# Study guide: a nanobody against BamD

The target is outer membrane protein assembly factor BamD from Cytophagales, possibly a single domain of it: MMALFISSCSNFKKIEKNEDWRVKYEAALNYYNKKDYYRAAILFEQIRPIVRGLPEGEKVEFYLAYCQYNERTYLLASNQFRVL

The binder is a 126-residue nanobody (VHH), which starts as: QVQLVESGGGLVQAGDSLRLSCAASGRTFSGFAMGWFRQALGKEREFVAVITWVFGETYYTDSVKGRFTISRDNAKNTVYLQMNSLKPEDTAVYYCARLGIPVTDDGVSVSDVDYWGQGTQVTVSS

Modelled complex:
């Protein structure tokens, strides 16, 4: 078990529980830029109803769509290694 | 390779001010919080200040609150640390850092950094 993996999971859970949508938006972009589309999508989904009607709302929709697209592609590639 | 280059350190007297600058090659700042850490002789590297990417929210260690101000100029890929009312205990090597994980209310540690600068010495004499 790598320490980086454990630390990343703990930090993510703290962000999910944070009530400030701005903290979540900043974190989602961090995950997105590191290509962690799974965690990014979770956070974008959480703030989506809050930012509706704000300039960030349209950005969230674009980022979320891109995360979901990449998540599907990643899962397909991962399954190729686990074919039994 | 990505590099963070600090400047602005030096020898000053207690009560003086200094402004540190950190410039990045390329576009290393996009989407990342940036921070300053420091390491005094014989001590562990410690968090000083952090600023977020989108909203520019800032967080400081308690010992520098009210005296230090972090800011960023995203167009110049530059982060600044304005240090006022300097004390001898502020003497350290100051490091610019890019945070590899999102900032939370729980503070920032050295394990959260993915890129370090080379450091710039700040010496505050009494």
């Amino acid at each position: 078990m790598m320490a980086l993996f454990i630390s990343s999971c703990s930090n993510f859970k703290k962000i999910e529980k944070n009530e400030d949508w701005r903290v979540k938006y900043e974190a989602a972009l961090n995950y997105y830029n590191k290509k962690d589309y799974y965690r990014a999508a979770i956070l974008f989904e959480q703030i989506r109803p809050i930012v509706r009607g704000l300039p960030e709302g349209e950005k969230v929709e674009f980022y979320l769509a891109y995360c979901q697209y990449n998540e599907r592609t990643y899962l397909l590639a991962s399954n190729q290694f686990r074919v039994l | 390779q990505v590099q963070l280059v600090e400047s602005g350190g030096g020898l000053v007297q207690a009560g003086d001010s200094l402004r540190l600058s950190c410039a990045a090659s390329g576009r290393t700042f996009s989407g990342f919080a940036m921070g300053w850490f420091r390491q005094a002789l014989g001590k562990e590297r410690e968090f000083v200040a952090v600023i977020t990417w989108v909203f520019g929210e800032t967080y400081y260690t308690d010992s520098v609150k009210g005296r230090f101000t972090i800011s960023r100029d995203n167009a110049k890929n530059t982060v600044y640390l304005q240090m006022n009312s300097l004390k001898p205990e502020d003497t350290a090597v100051y490091y610019c850092a890019r945070l590899g994980i999102p900032v939370t209310d729980d503070g920032v540690s050295v394990s959260d950094v993915d890129y370090w600068g080379q450091g710039t010495q700040v010496t505050v004499s009494s």

BamD belongs to the machinery that inserts proteins into the bacterial outer membrane. The site is mostly helical, running from Asn11 to Lys34 with Glu56 nearby, and Asp20 sits in a loop. It mixes greasy residues (Ile15, Trp21, Val23, Leu29) with charged ones (Lys14, Asp20, Arg22, Glu26, Lys34).

Structures and binding effects alike are computed, read from a structure prediction model's scoring of the interface; nothing here was measured. The model does not settle on a placement for the starting design. Each design below is compared with the current lead, which at first is that start.

## Glu57Tyr

Glu57 lies in CDR2, and its contacts in the start cannot be read reliably. What happens when this negative side chain becomes a large aromatic one with a hydroxyl?

Result: the design comes out ahead in the prediction and becomes the current lead. Tyr57 hydrogen-bonds to the target's Asp20 and packs against Arg22 and Val23. A likely reason is that tyrosine offers both a ring for packing and a polar group for Asp20.

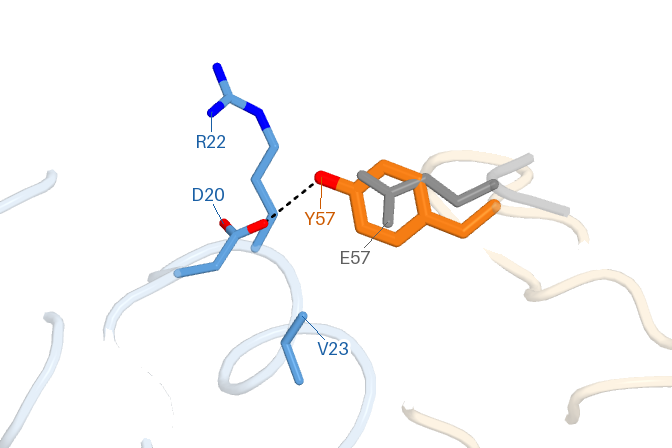
Close-up of Glu57Tyr with the target's Asp20, Arg22 and Val23; old side chain gray, new one orange, target residues blue. Dashes in these pictures mark polar contacts in a single prediction; only those that persist from model to model count as bonds in the text.

## Gly56Tyr/Ile101Pro/Thr104Ile

In CDR2, Gly56 only grazes the target's Glu26. In CDR3, Ile101 lightly touches Asn11 and Asn30, while Thr104 packs on Ile15 and Val23. Do three substitutions at once strengthen this surface?

Result: the modelled interaction gets stronger, and all three carry forward. Tyr56 still only grazes Glu26, and Pro101 adds a light touch on Lys34. Ile104 packs on Lys14 and Ile15, and the backbone of the binder's Gly100 gains a hydrogen bond to Asn30. Isoleucine's greasier side chain may suit Ile15, but the gain cannot be assigned to one substitution.

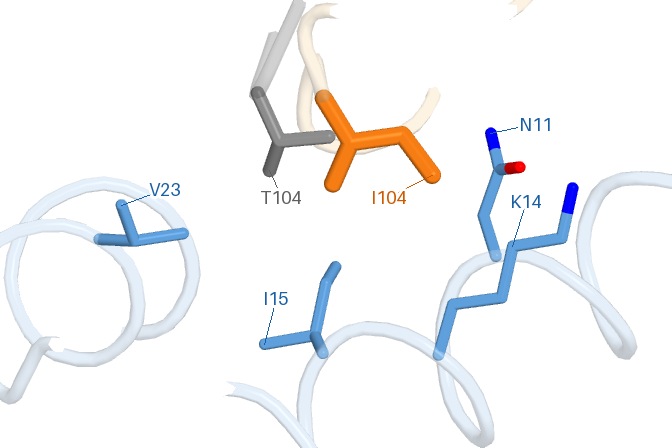
Close-up of Thr104Ile with the target's Asn11, Lys14, Ile15 and Val23.

## Phe55Gln

Phe55, in CDR2, packs on the target's Trp21, Arg22, Tyr25 and Glu26, and its backbone hydrogen-bonds to Glu26. Can a polar, flexible glutamine take its place?

Result: the design falls far behind in the prediction, and the lead stays as it was. The model no longer settles on a placement, so no new contacts can be read. Losing the aromatic ring from a spot that includes Trp21 and Tyr25 is the probable cause.

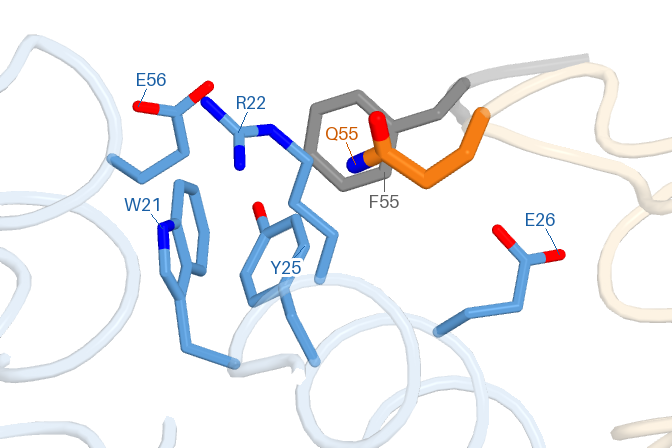
Close-up of Phe55Gln with the target's Trp21, Arg22, Tyr25, Glu26 and Glu56.

## Phe55His/Pro102Ser

Here the same Phe55 becomes histidine, which is still a ring but more polar. Pro102, in CDR3, packs on the target's Ile15, Ala27, Asn30 and Tyr31, and becomes a small serine. Is a smaller, more polar pair enough?

Result: far behind again, with no trustworthy placement; the lead is kept. Both substitutions trade nonpolar surface for polarity, which may be what hurts, but the design cannot say how much each contributes.

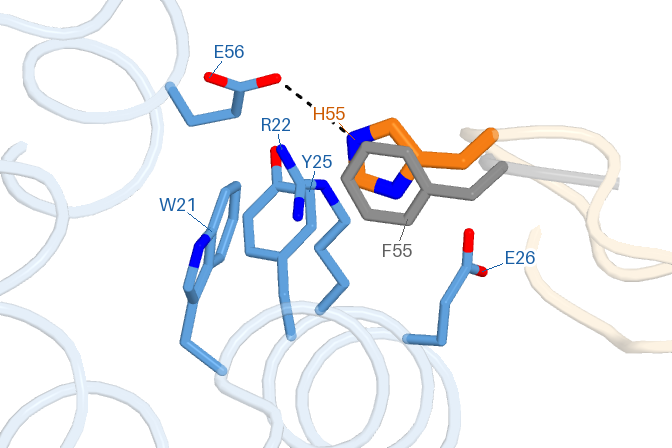
Close-up of Phe55His with the target's Trp21, Arg22, Tyr25, Glu26 and Glu56.

## Ser30Lys/Phe55Glu/Leu99Gln

Ser30, in CDR1, brushes the target's Asn33. Phe55 has the broad contacts already described, and Leu99, in CDR3, hydrogen-bonds to Asn30 through its backbone. How does the site receive two charges and an amide?

Result: the modelled interaction gets much weaker, and the lead does not change. No dependable contacts remain to compare. A negative side chain at position 55 would sit near the target's Glu26, where like charges repel; that is a plausible contributor, not an isolated cause.

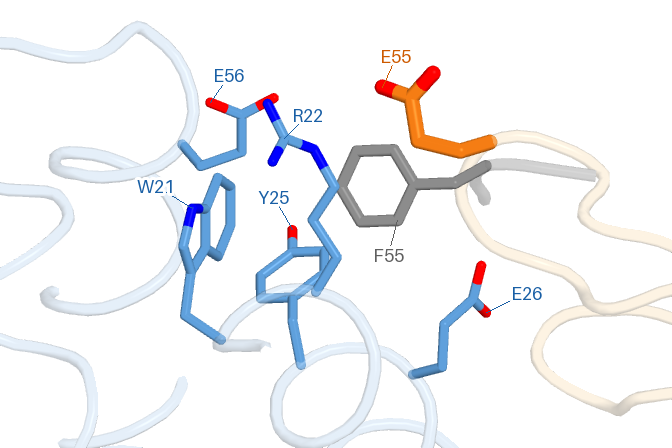
Close-up of Phe55Glu, laid onto the earlier design's pose, with the target's Trp21, Arg22, Tyr25, Glu26 and Glu56.

## Phe32Ser/Pro102Val/Val113Trp

Phe32, in CDR1, packs on the target's Asn30, Asn33 and Lys34. Pro102 covers Ile15, Ala27, Asn30 and Tyr31, while Val113, in CDR3, has no steady target contact. Can the interface absorb all three substitutions?

Result: it comes out far behind, and the lead stands. The placement is lost, so the new side chains' contacts are unknown. Serine gives up most of phenylalanine's packing surface, a possible factor, but the three effects remain entangled.

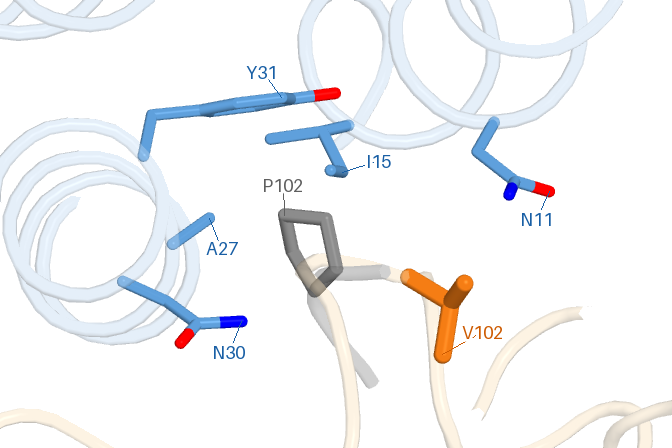
Close-up of Pro102Val with the target's Asn11, Ile15, Ala27, Asn30 and Tyr31.

## Thr52Ser/Leu99Phe

Thr52, in CDR2, both hydrogen-bonds to and packs on the target's Glu26. Leu99 contributes a backbone hydrogen bond to Asn30. Does trimming one side chain and enlarging the other matter?

Result: the design is level with the current lead, which is retained. Ser52 keeps the hydrogen bond to Glu26 but not the packing, as expected when a methyl group is removed. Phe99 makes no steady contact, and the binder's Phe32 stops packing on Asn33. These small losses bring no clear predicted penalty.

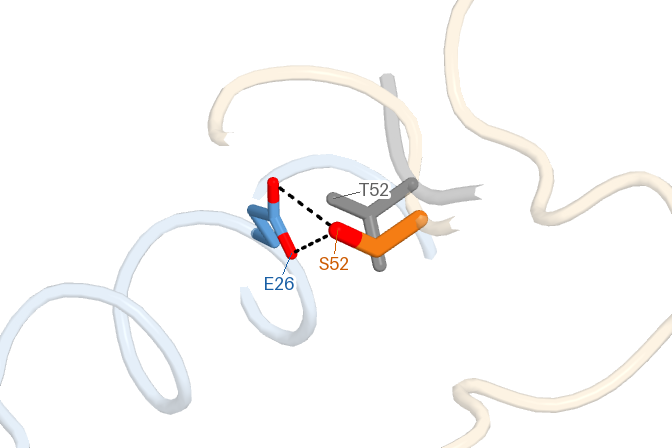
Close-up of Thr52Ser with the target's Glu26.

## Phe55Thr

Phe55 is now replaced on its own by threonine, which is small and partly polar. Its packing on Trp21, Arg22, Tyr25 and Glu26 is at stake. Does the rest of the interface compensate?

Result: no; the design lands far behind, and the lead is unchanged. Once more the model finds no reliable placement. Threonine is probably too small to replace the ring's contact surface.

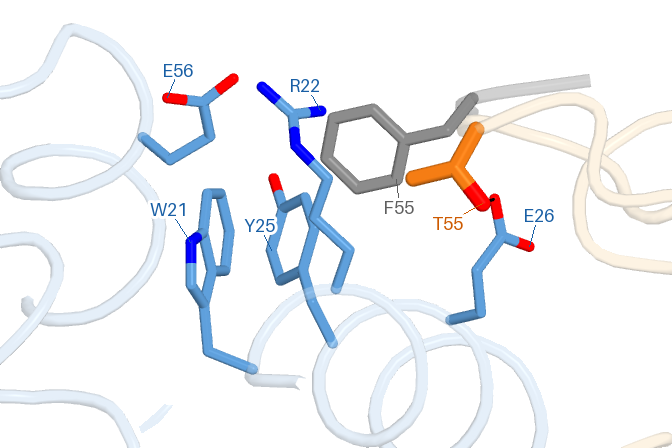
Close-up of Phe55Thr with the target's Trp21, Arg22, Tyr25, Glu26 and Glu56.

## Phe32Tyr/Leu99Trp/Gly100Leu

Phe32 packs on the target's Asn30, Asn33 and Lys34. The backbone of Leu99 hydrogen-bonds to Asn30, and that of Gly100 to Asn30 and Lys34. Do bulkier side chains build on this?

Result: the modelled interaction gets weaker, so the lead remains. Tyr32 only skims Asn30 and Lys34, Trp99 has no steady contact, and Leu100 preserves both backbone hydrogen bonds. Added bulk may disturb the fit, though which substitution costs most is unclear.

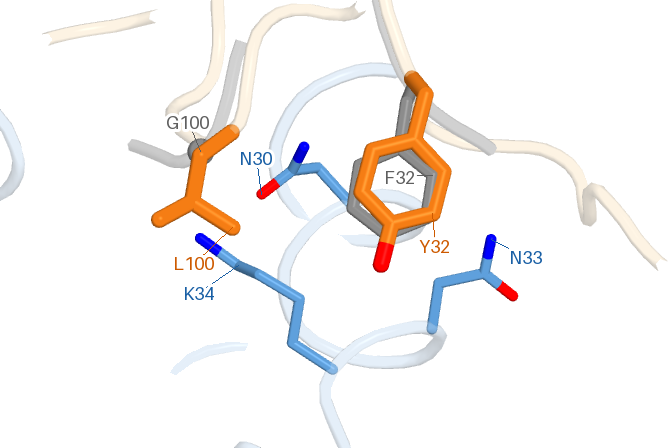
Close-up of Phe32Tyr and Gly100Leu with the target's Asn30, Asn33 and Lys34.

## Asp106Phe/Val113Ile

Neither Asp106 nor Val113, both in CDR3, steadily touches the target in the current lead. Can greasier side chains here recruit new contacts?

Result: the design comes out behind and is not adopted. Neither new residue gains a steady contact. Nearby, Pro101 picks up packing on Asn30 and Tyr31, while Pro102 loses Ile15 and Asn30, and Ile104 loses Lys14. The substitutions may act indirectly by shifting the loop, but the contacts do not settle it.

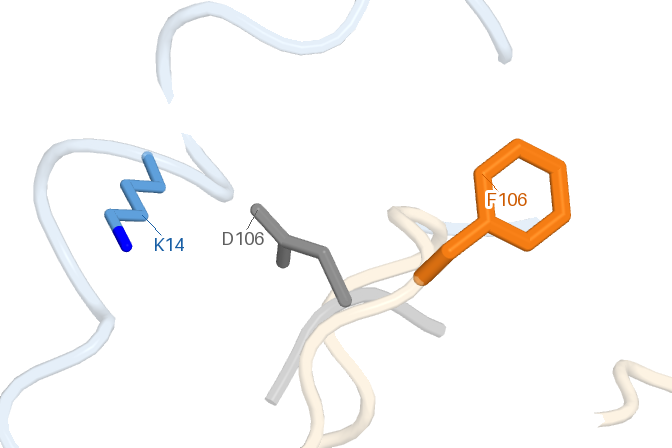
Close-up of Asp106Phe with the target's Lys14.

## Trp53Tyr

Trp53, in CDR2, hydrogen-bonds to the target's Glu26 through its backbone. What does a smaller aromatic residue with a hydroxyl do?

Result: ahead in the prediction, and Tyr53 joins the current lead. The backbone hydrogen bond survives, and the ring now packs on Leu29. Pro101 gains packing on Ala27, Asn30 and Tyr31, while Pro102 loses Ile15, Asn30 and Tyr31. The smaller ring may simply fit better, since the contacts shift rather than only increase.

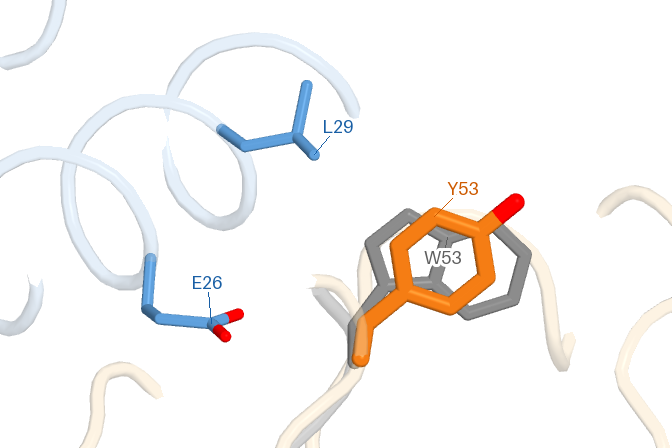
Close-up of Trp53Tyr with the target's Glu26 and Leu29.

## Tyr53Trp/Tyr57Glu/Pro101Ile

Tyr53 has the contacts just gained. Tyr57 hydrogen-bonds to the target's Asp20 and packs on Asp20, Arg22 and Val23; Pro101 packs on Ala27, Asn30 and Tyr31. What if all three return to their starting identities?

Result: the design drops far behind, and the lead holds. Trp53 keeps both the Glu26 and Leu29 contacts, Glu57 has none, and Ile101 only brushes Asn30 and Lys34. Thr52 also loses Glu26. Because Glu57 and Asp20 are both negative, repulsion may contribute, but the loss belongs to the combination.

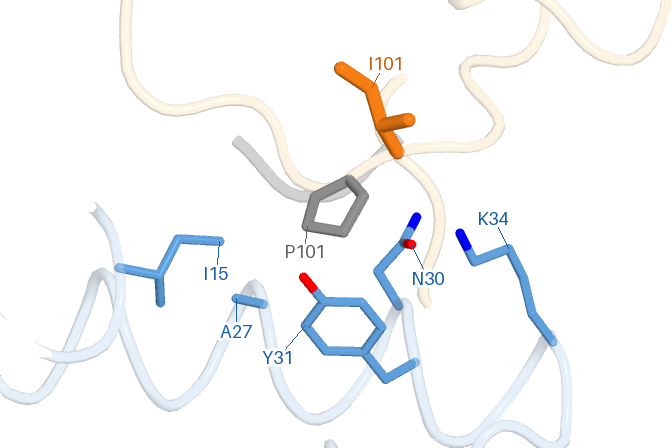
Close-up of Pro101Ile with the target's Ile15, Ala27, Asn30, Tyr31 and Lys34.

## Phe55Thr/Tyr57Glu/Ile104Ser

Phe55 packs on the target's Trp21, Arg22, Tyr25, Glu26 and Glu56, besides its backbone hydrogen bond to Glu26. Tyr57 engages Asp20, Arg22 and Val23, and Ile104 packs on Val23. How much survives when all three become smaller or more polar?

Result: the modelled interaction gets weaker, and the design is set aside. The binder shifts on the target. Thr55 reaches only Arg22, while Glu57 and Ser104 make no steady contact. New contacts from Thr28, Gly31 and Tyr53 do not make up the difference. Lost nonpolar surface is a reasonable explanation for the set as a whole.

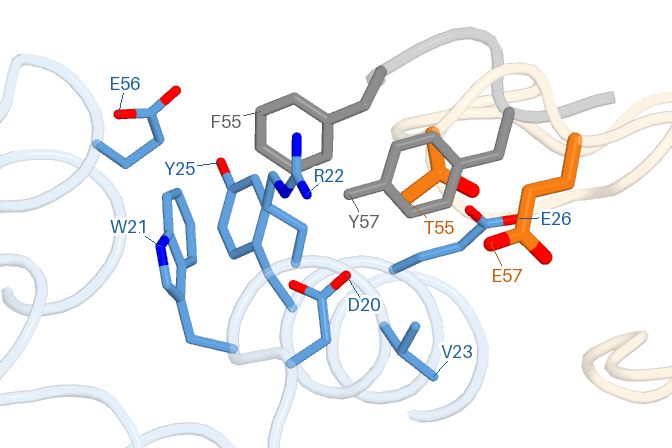
Close-up of Phe55Thr and Tyr57Glu with the target's Asp20, Trp21, Arg22, Val23, Tyr25, Glu26 and Glu56.

## Leu99Ile/Pro101Lys/Asp112Glu

Leu99 supplies its backbone hydrogen bond to the target's Asn30, Pro101 packs on Ala27, Asn30 and Tyr31, and Asp112, in CDR3, hydrogen-bonds to Asn11. Can this loop accept two conservative substitutions and one new positive charge?

Result: far behind, with the placement lost and the lead retained. Lysine may be a poor match for a spot where proline packs, and Lys34 is close enough to add repulsion. The other two substitutions cannot be cleared of blame.

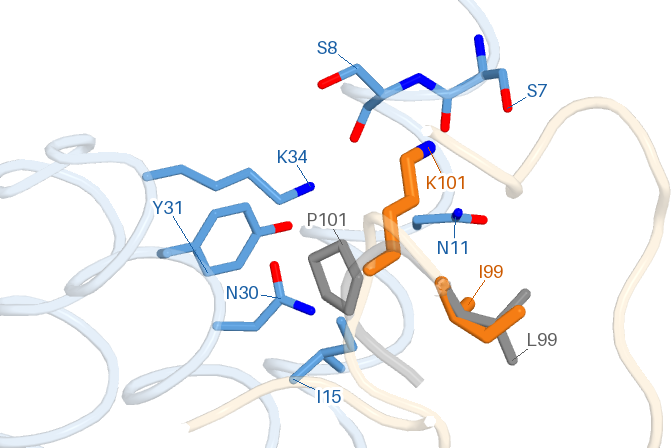
Close-up of Pro101Lys and Leu99Ile, laid onto the earlier design's pose, with the target's Ser7, Ser8, Asn11, Ile15, Asn30, Tyr31 and Lys34.

## Gly31Gln

Gly31, in CDR1, lightly touches the target's Leu29, Asn30 and Asn33. Does a long polar side chain make more of this position?

Result: there is no real predicted difference, so the lead stays. Gln31 only brushes Asn33. Phe32 loses its packing on Asn30, Asn33 and Lys34, whereas Pro102 regains Ile15 and Asn30 and the Gly100 backbone gains Lys34. These exchanges may roughly cancel.

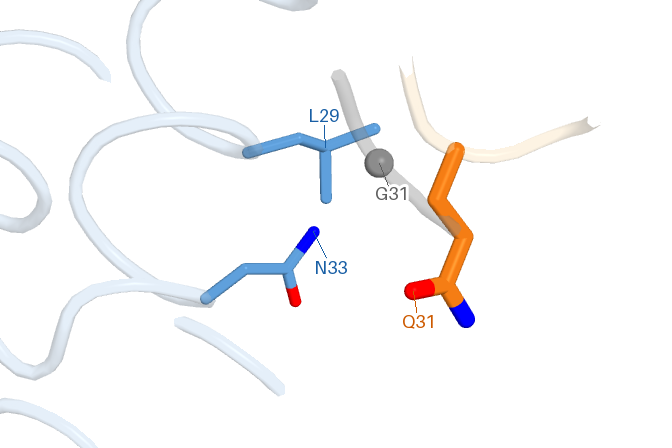
Close-up of Gly31Gln with the target's Leu29 and Asn33.

## Tyr57Glu/Asp106Glu

Tyr57 has its hydrogen bond to the target's Asp20 and packing on Asp20, Arg22 and Val23. In the current lead, Asp106 forms a salt bridge with Lys14. What is the price of disturbing both?

Result: the design roughly ties with the lead, which is kept. Neither glutamate makes a steady contact. Gly31 and Gly100 gain backbone hydrogen bonds, to Asn30 and Lys34 respectively, and Pro102 regains Ile15; these may offset the losses.

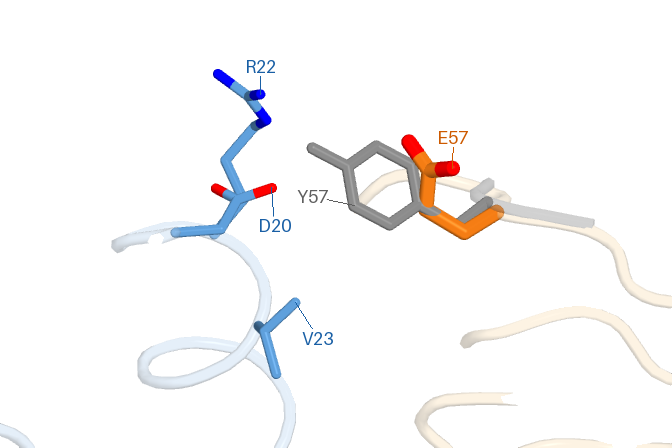
Close-up of Tyr57Glu with the target's Asp20, Arg22 and Val23.

## Tyr56Lys/Tyr57Leu

Tyr56 barely meets the target's Glu26, while Tyr57 provides the Asp20 hydrogen bond and the packing around it. Can a positive charge and a purely greasy side chain serve instead?

Result: the pair comes out ahead and becomes the current lead. Lys56 still only grazes Glu26; Leu57 packs on Arg22 and Val23 without the Asp20 hydrogen bond. Lysine's charge may favor the nearby Glu26, but the contacts do not fully explain the gain or divide it between the two.

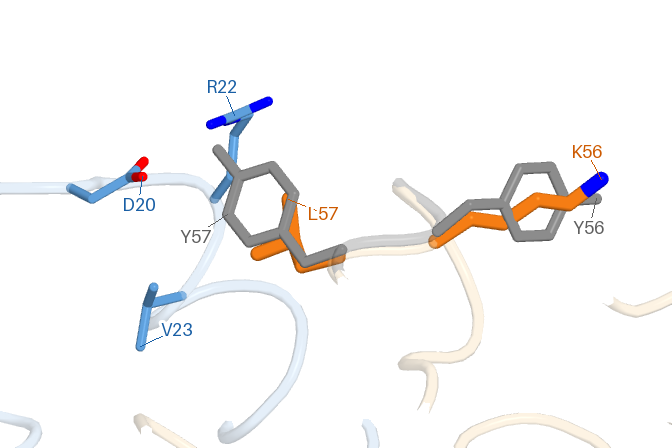
Close-up of Tyr57Leu and Tyr56Lys with the target's Asp20, Arg22 and Val23.

## Val54Pro

Val54, in CDR2, packs on the target's Tyr25 and Glu26 and hydrogen-bonds to Glu26 through its backbone. What does proline change?

Result: the prediction puts it on a par with the lead, which is unchanged. Pro54 keeps the packing but loses the hydrogen bond, consistent with proline lacking a backbone N-H. Leu57 gains packing on Glu26, while Phe32 and Thr52 lose some contacts.

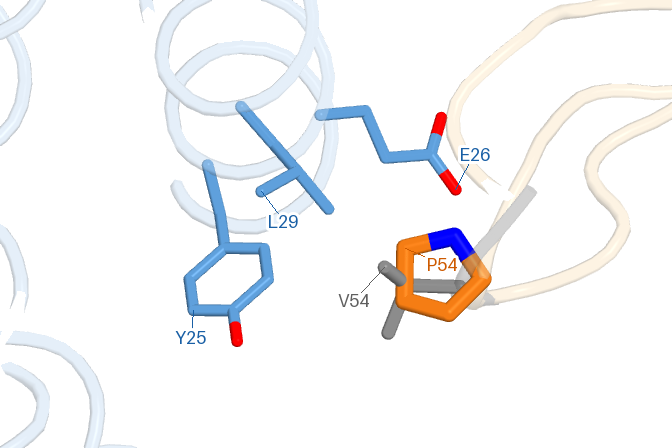
Close-up of Val54Pro with the target's Tyr25, Glu26 and Leu29.

## Gly31Ala/Val54Pro/Leu57Tyr

Gly31 makes light contacts with Leu29, Asn30 and Asn33. Val54 packs on Tyr25 and Glu26 with a backbone hydrogen bond to Glu26, and Leu57 packs on Arg22 and Val23. Does this combination improve on the current lead?

Result: it comes out ahead and takes over as the lead. Ala31 packs on Asn33, Pro54 adds Leu29 to its packing, and Tyr57 restores the Asp20 hydrogen bond while still packing on Arg22 and Val23. Tyr53 loses its backbone hydrogen bond to Glu26, and Thr52 its packing there. Extra side-chain contact may outweigh those losses, but credit belongs to the set.

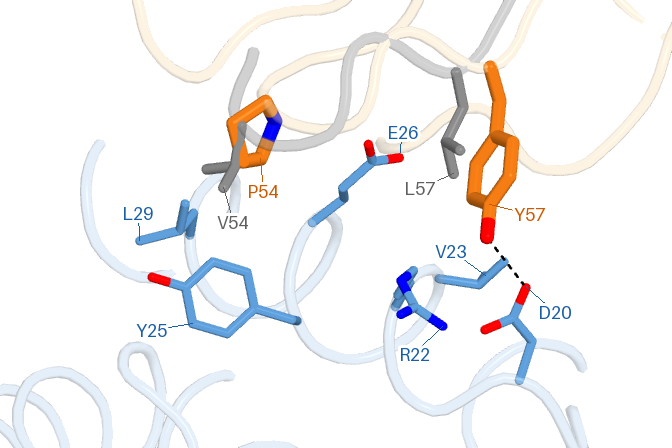
Close-up of Val54Pro and Leu57Tyr with the target's Asp20, Arg22, Val23, Tyr25, Glu26 and Leu29.

## The finished design

The last lead is the best overall: QVQLVESGGGLVQAGDSLRLSCAASGRTFSAFAMGWFRQALGKEREFVAVITYPFKYTYYTDSVKGRFTISRDNAKNTVYLQMNSLKPEDTAVYYCARLGPPVIDDGVSVSDVDYWGQGTQVTVSS

It comes out far ahead of the start in the prediction, and the model now places it confidently.

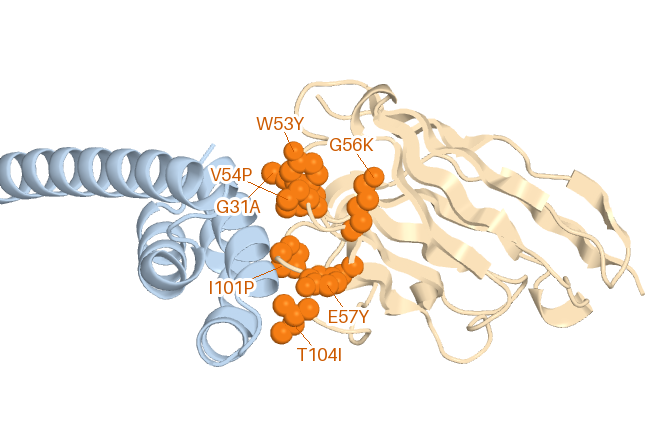
The whole final complex, target pale blue and binder pale orange, with side chains that differ from the start as orange spheres.

## What this target wants from a binder

The predictions favor a CDR2 centered on Phe55, whose ring covers Trp21, Arg22, Tyr25 and Glu26. Glutamine or threonine alone there is heavily penalized, and the designs carrying histidine or glutamate also fail. This is the clearest position to leave alone.

Around it, tyrosine is favored over tryptophan at position 53. Position 57 suits tyrosine, which can pair with Asp20 and pack on Arg22 and Val23; leucine is workable, and glutamate loses these contacts, though its cost varies with its companions. Proline at position 54 is tolerated alone and is part of the final gain. Thr52 adds a hydrogen bond to Glu26 that serine can keep.

In CDR3, compact nonpolar residues look suitable: proline at 101 and 102, and isoleucine at 104 against Lys14, Ile15 and Val23. The evidence there comes only from combined substitutions. Gly100 contributes through its backbone to Asn30 and Lys34. In CDR1, Phe32 packs on Lys34 and Ala31 on Asn33, with less certain importance.

What to avoid, as far as the predictions go, is polar or undersized replacement of Phe55 and, more tentatively, charge or polarity at the CDR3 prolines. Contact totals alone are a poor guide: several designs trade contacts without moving the prediction.